Client: What surface of the target does this binder cover?

Consultant: A mostly helical face and an adjoining loop of a hemerythrin-like domain-containing protein from Paenibacillaceae, where nonpolar patches lie among charged side chains. Every statement about binding comes from a predicted interface, so structures and outcomes alike are computed, not measured.

Client: The target sequence is: MPHAVNSPLYALYMRYDQWKEEHDALYGRLLELCKLMRWNPGNFDYPFWGTHHRNVHEKFIPFMNDWQAHLAREKEIIYPIAKSAICGGRMGPAAVLEQEDVIAGQFYEAYLAAVKAEESPEDCLSRLLQVLMIIAEHFRVENETVVPAAERLLEEIEYIGS

The starting design, a 68-residue minibinder with two helices, is: MKKSKSKKKASQKAEEEKELKKLWKQMRELREEIIESDDDDDDEDEKLLKKYVELYYIILEMYPKLLR

Folding the sequences together gives this model.
């Protein structure tokens, strides 16, 4: 008994609902940020840059802090499943997600450096948009591959355990 | 003359948007290939991921230029 709690399937079973609620809330906040930027991740229209860098920034920084904490939980709960054959081949979506995490971090650091260097609002908003595009693709991969696979797996576990 | 420049700018932007959509499609197709890869060749896997990352940077650099 006590050591069954360390398995990837047990972690998924116990923590998926909380992770999914957090995931969906962050996705909603991403969409709000995209609307402030006049950017729609679904069709990739070119948003018109407003003069509202300060307003977007004030929402973006807390979002990124929460996003980074969310990534740490994903590595414990989701990435083990994202590497499994039920999500794809040997590499699975985890390989893509890990690369996107690195790219998002690099561009976020560039954004923060641009703000500190007092680059123009247009340039700072352009860098902010780059980060949002990367995060939007991260959600796309999870929503299209990992989430459906995780939910199928949890459904099978509950069926067997009942 | 001014209308000629306006039409040229609009046509150039339309071509860049078409190229961007093509690049996004290529990126997503490569992503699917990586996700479904079953080979045991770590060098081939690394080559595919590097190609994905390179395409990603091209798309990201193109996007902000179209906004300015």

What do L60A and R68G do together? On the binder's second helix, Leu60 rests against target Phe107, Gln130, Met133 and Ile134, while the terminal Arg68 forms a salt bridge with target Asp123.

Consultant: The pair is predicted to be neutral, so the starting sequence remains the working design. Ala60 keeps the Phe107 contact and a backbone hydrogen bond to Gln130, Gly68 grazes target Trp39 and Pro41, and binder Trp24 gains a hydrogen bond to target Glu137. Neither original side chain seems essential.

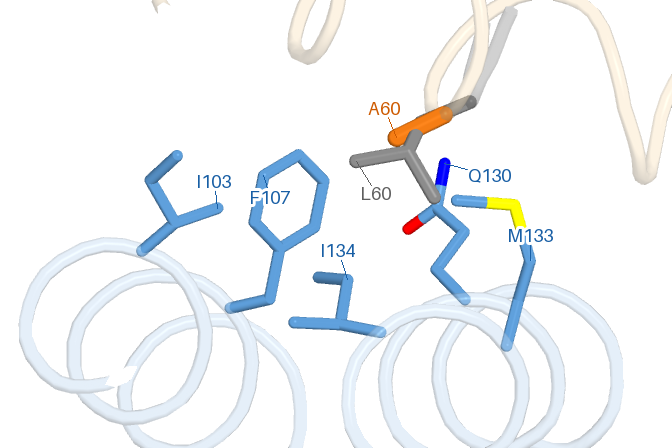
L60A near target Phe107, Gln130, Met133 and Ile134, with the old side chain gray, the new one orange and target residues blue. Only one of the repeated predictions is pictured each time, with dashes for its possible hydrogen bonds; some don't hold up in repeat predictions, and the text doesn't count them.

Client: And L60R, in that same patch?

Consultant: Predicted binding is far weaker, and no reliable pose emerges. This largely nonpolar site probably tolerates a smaller residue but not a long, charged one.

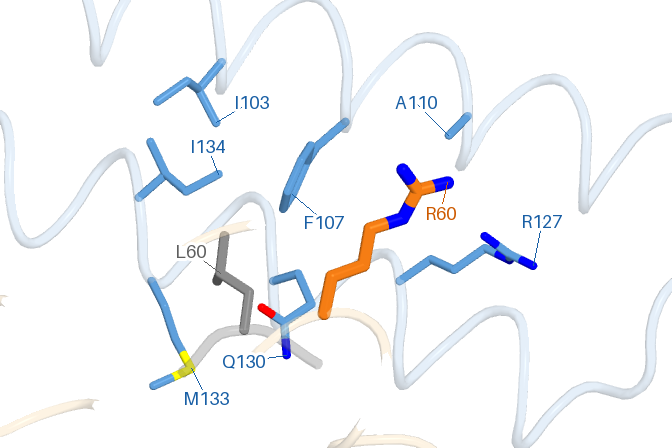
L60R with target Phe107, Gln130, Met133 and Ile134.

Client: What about R31V in the first helix? Arg31 touches target Val96 and Val141 and forms salt bridges with Glu100 and Glu137.

Consultant: This variant is predicted to bind more weakly. Val31 reaches only Val96, and binder Trp24 loses its packing against Glu137. Arginine likely fits because its stem covers the valines while its tip pairs with the glutamates.

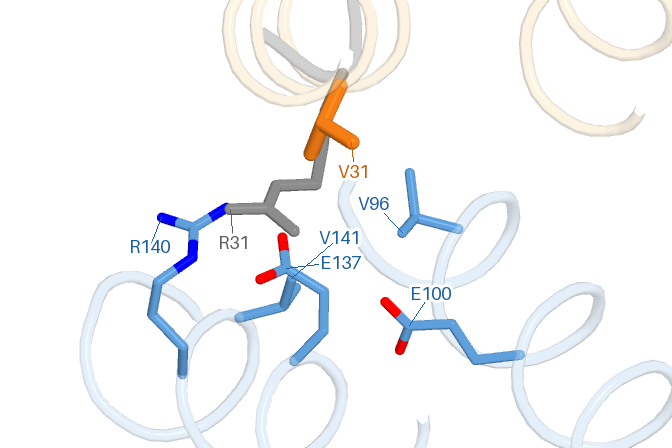
R31V with target Val96, Glu100, Glu137 and Val141.

Client: Binder Pro64, late in the second helix, leans on target Gln130. How does P64G fare?

Consultant: It is predicted to be beneficial and enters the working design. Gly64 makes a backbone hydrogen bond to target Ser126. Proline lacks an amide hydrogen and constrains a helix, so removing it may let the backbone settle against the target.

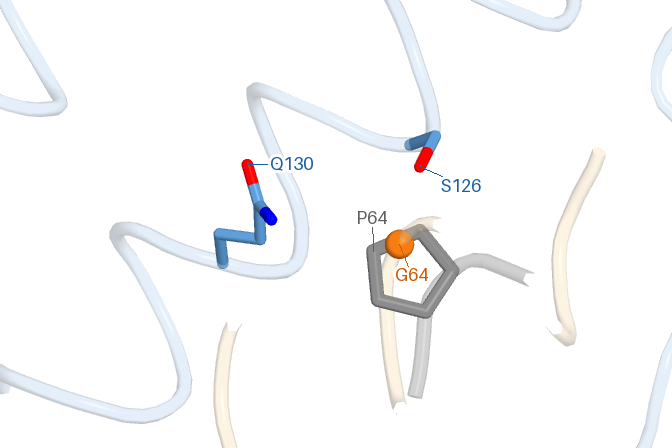
P64G with target Ser126 and Gln130.

Client: What of I34F with L66R? Binder Ile34 sits against target Met91 and Val96, while Leu66 has no consistent target contact.

Consultant: Together they are predicted to be strongly deleterious, and the binder cannot be placed with confidence. Phenylalanine might crowd its site, or arginine might disturb the second helix, but the effects cannot be separated.

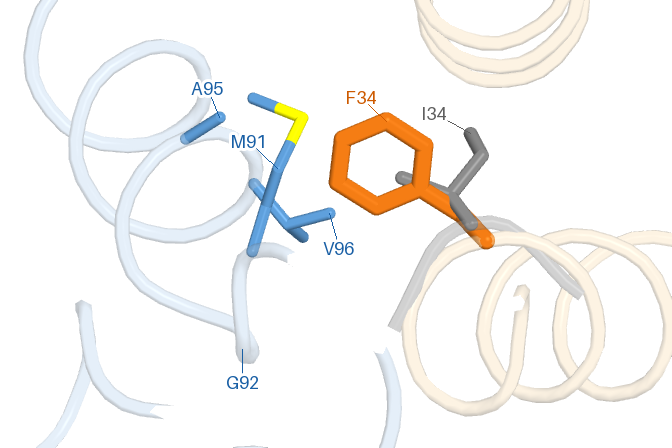
I34F with target Met91, Gly92, Ala95 and Val96.

Client: Tyr56, midway along the binder's second helix, lies across target Glu100, Ile103, Ile134 and Glu137. What happens with Y56K?

Consultant: Predicted binding is weaker. Lys56 forms a salt bridge with Glu100 but loses the other partners. The charge pair apparently cannot replace a broad ring covering the isoleucines.

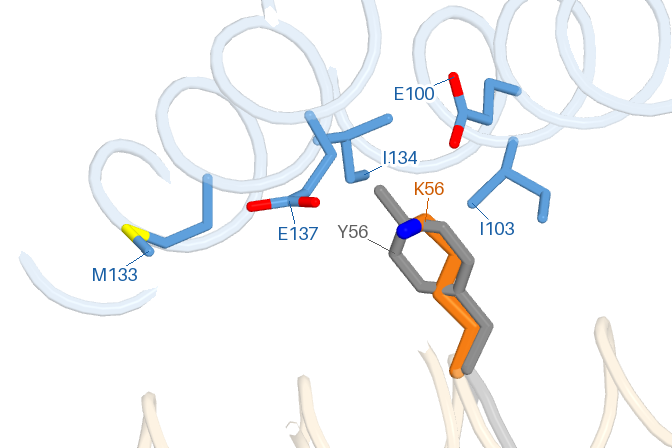
Y56K with target Glu100, Ile103, Ile134 and Glu137.

Client: And L20M with Y63K? Binder Leu20 makes no lasting target contact, and Tyr63 touches target Met133.

Consultant: The variant is predicted to bind more weakly. Met20 stays off the interface and Lys63 still touches Met133, so the contacts do not explain it. A charge beside methionine may be unfavorable, though either mutation could be responsible.

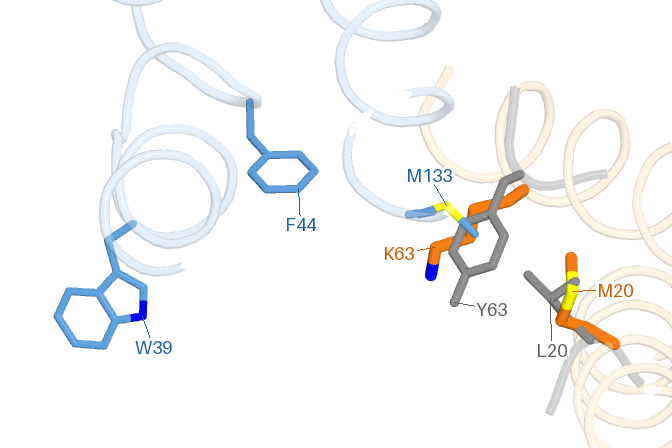
Y63K and L20M with target Trp39, Phe44 and Met133.

Client: Near the binder's end, Leu67 rests on target Leu129. What does L67T do?

Consultant: Predicted binding is stronger, so it joins P64G in the working design. Thr67 keeps Leu129, touches target Phe44 and Trp49, and hydrogen-bonds to Ser126. A compact side chain with both a methyl and a hydroxyl probably suits this mixed surface.

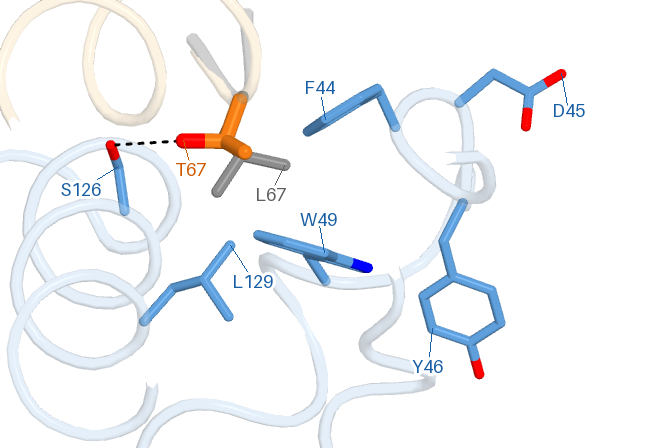
L67T with target Phe44, Trp49, Ser126 and Leu129.

Client: How about R28W with I35V, both in the first helix? Arg28 pairs with target Glu137 and lies against the like-charged Arg140. Ile35 touches target Gly92, Pro93 and Thr145, with a backbone hydrogen bond to Gly89.

Consultant: The combination is predicted to be deleterious. Trp28 hydrogen-bonds to Glu137 and rests on Arg140, while Val35 retains only Gly89 and Pro93. Binder Arg31 also trades its salt bridge with target Glu100 for one with Glu144. Reduced packing may matter, but this variant alone cannot assign the cause.

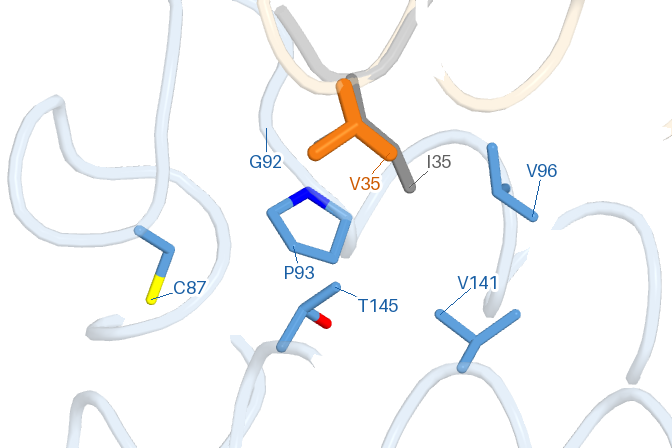
I35V with target Gly92, Pro93 and Thr145.

Client: Then what does R28W do alone, beside target Glu137 and Arg140?

Consultant: It is predicted to be neutral and is not kept. Trp28 again contacts both, and relief of charge repulsion may offset the lost salt bridge. That points to I35V, alone or in combination, as the source of the previous loss.

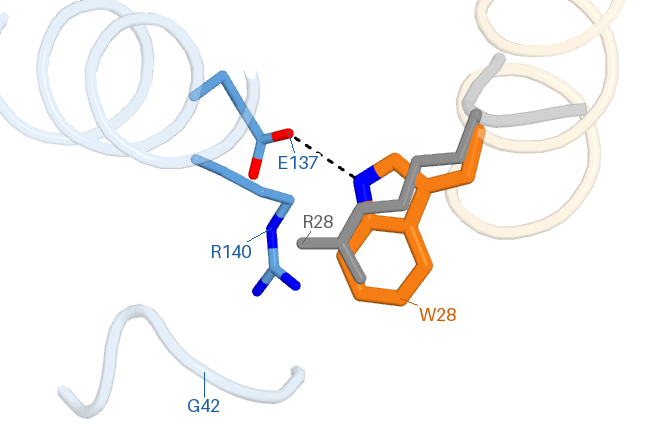
R28W with target Glu137 and Arg140.

Client: Binder Gly64 bonds to target Ser126 through its backbone. What about G64R?

Consultant: Predicted binding is about the same, so glycine stays. Arg64 keeps that bond, adds hydrogen bonds to Ser126 and the backbone of target Asp123, and lies against Gln130 and the like-charged Arg127. Since such different residues fare alike, the earlier gain probably comes from removing proline.

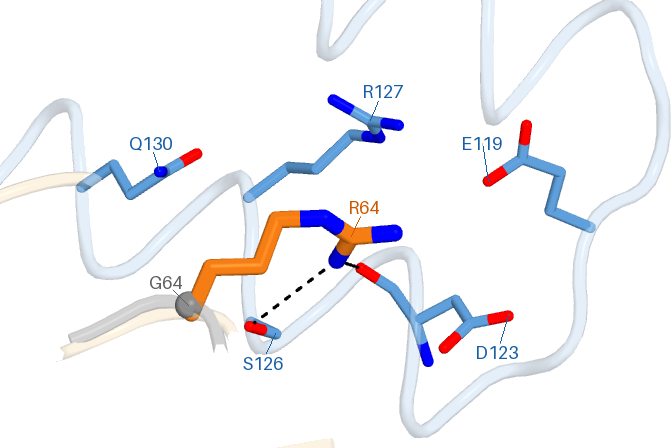
G64R with target Asp123, Ser126, Arg127 and Gln130.

Client: And T67W? Binder Thr67 contacts target Phe44, Trp49 and Leu129 and hydrogen-bonds to Ser126.

Consultant: That mutation is predicted to be deleterious. Trp67 spreads over target Met37, Trp49, Leu125, Ser126 and Leu129, but the hydrogen bond disappears. With threonine ahead of both leucine and tryptophan, small size or a hydroxyl seems more useful here than nonpolar bulk.

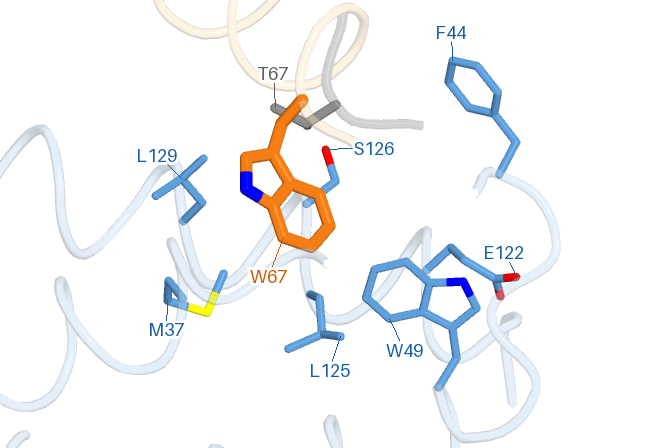
T67W with target Met37, Trp49, Leu125, Ser126 and Leu129.

Client: What if R31L accompanies I35V? Binder Arg31 spans target Val96, Val141, Glu100 and Glu137, and Ile35 meets target Gly89, Gly92, Pro93 and Thr145.

Consultant: The variant is predicted to bind more weakly. Leu31 keeps both valine contacts without the salt bridges, Val35 loses Gly92, and binder Leu49 picks up Val96. As with R31V, the missing charge is a plausible cause, though I35V may contribute.

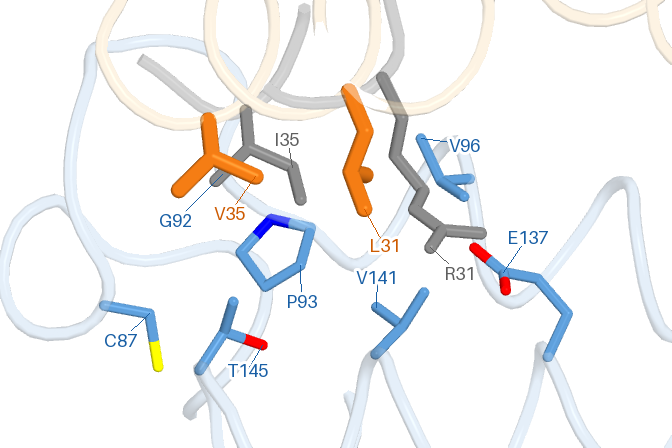
I35V and R31L with target Gly92, Pro93, Val96, Glu137 and Val141.

Client: Met27, in the binder's first helix, touches target Glu137. How does M27L compare?

Consultant: Predicted binding is weaker. Leu27 has no persistent target contact, although binder Val53 gains one with target Ile103. Branched leucine may lack the reach of flexible methionine.

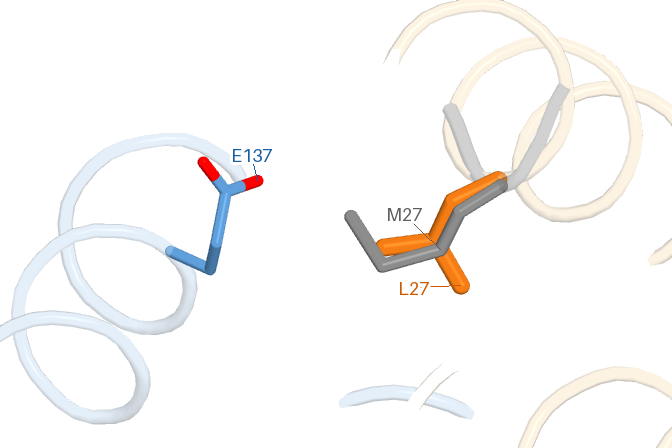
M27L with target Glu137.

Client: What about K13R with Y63F? Binder Lys13 has no regular target partner, while Tyr63 now contacts target Phe44, Leu129 and Met133.

Consultant: This variant is predicted to bind more tightly, and both mutations enter the working design. Phe63 lies against Leu129, Gln130 and Met133, Arg13 remains off the interface, and binder Tyr56 loses its contact with target Glu137. A ring without a hydroxyl may fit this patch better, but no variant isolates Y63F.

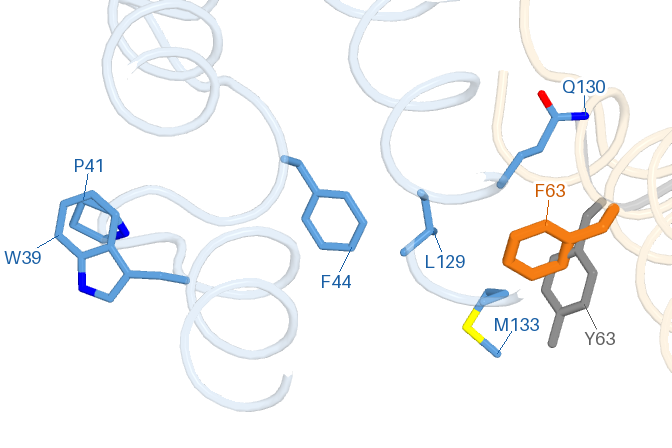
Y63F with target Phe44, Leu129, Gln130 and Met133.

Client: And K5R with E61H? Lys5, in the binder's opening loop, makes no stable target contact, and Glu61 in the second helix only brushes target Gln130.

Consultant: They are predicted to be neutral and are not carried forward. Arg5 stays clear, His61 just grazes Gln130, and binder Tyr56 regains target Glu137. Both positions are probably too peripheral for these changes to matter.

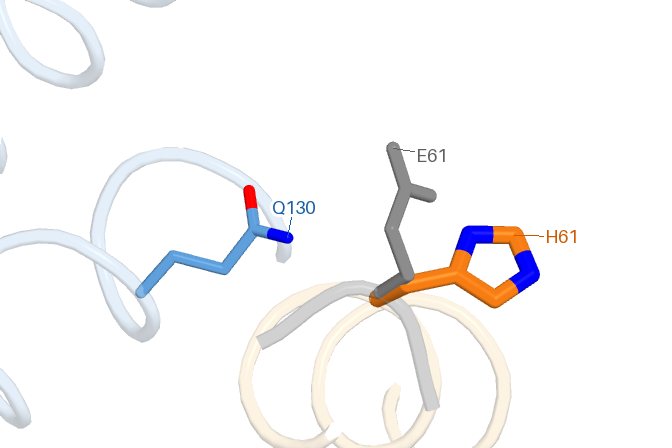
E61H with target Gln130.

Client: How does W24F with Y52R fare? Binder Trp24 lies against target Met133 and Glu137, hydrogen-bonding to the latter. Binder Tyr52 covers target Val96 and hydrogen-bonds to Glu100.

Consultant: Predicted binding is far weaker, with no dependable pose to inspect. Phenylalanine lacks tryptophan's hydrogen-bond donor, and arginine replaces a ring beside valine with a charge. Either or both could account for the loss.

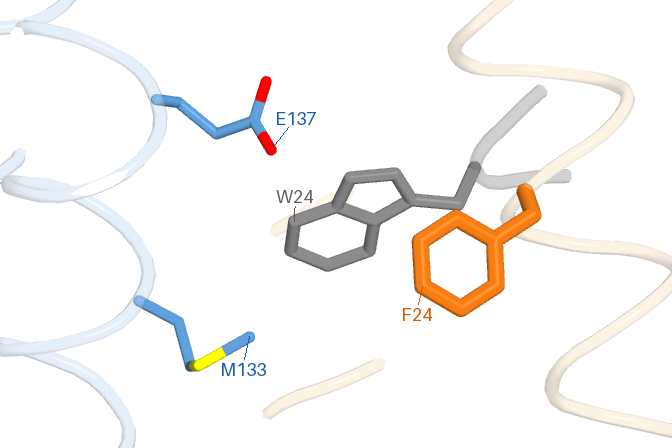
W24F, laid onto the earlier design's pose, with target Met133 and Glu137.

Client: Which design is best overall?

Consultant: The one carrying K13R, Y63F, P64G and L67T. It is predicted to bind far more tightly than the start, with a confidently modelled interface. Its sequence is: MKKSKSKKKASQRAEEEKELKKLWKQMRELREEIIESDDDDDDEDEKLLKKYVELYYIILEMFGKLTR

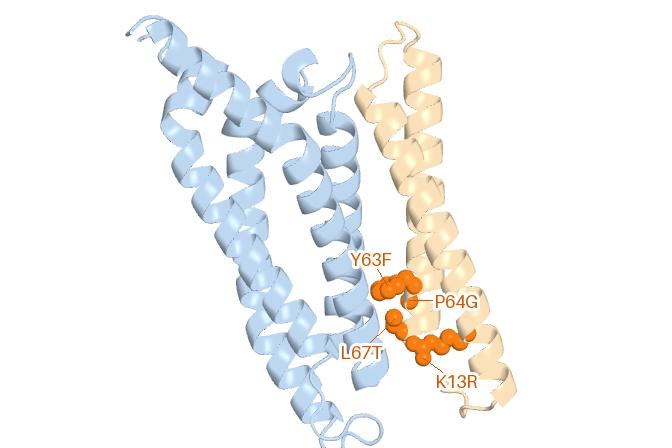
The final complex, with the target pale blue, the binder pale orange and side chains that differ from the start as orange spheres.

Client: So what does this target want from a binder?

Consultant: On the binder's first helix, the predictions favor Arg31 reaching target Glu100 and Glu137, flexible Met27 beside Glu137, and probably isoleucine at 35 against target Pro93. Binder Asp42 and Asp45 pair with target Arg90, though no variant tests them.

On the second helix, they favor an aromatic ring at 56 over target Ile103 and Ile134, and a proline-free backbone at 64 and small, hydroxyl-bearing Thr67 next to target Ser126. Phenylalanine at 63 looks suitable, as does keeping binder Trp24, Ile34 and Tyr52, but that evidence comes from paired mutations.

Binder positions 28 and 64 allow some variety, and 60 appears to tolerate alanine. The predictions argue against positive charge at 56 or 60, a nonpolar replacement for Arg31, and a bulky ring at 67.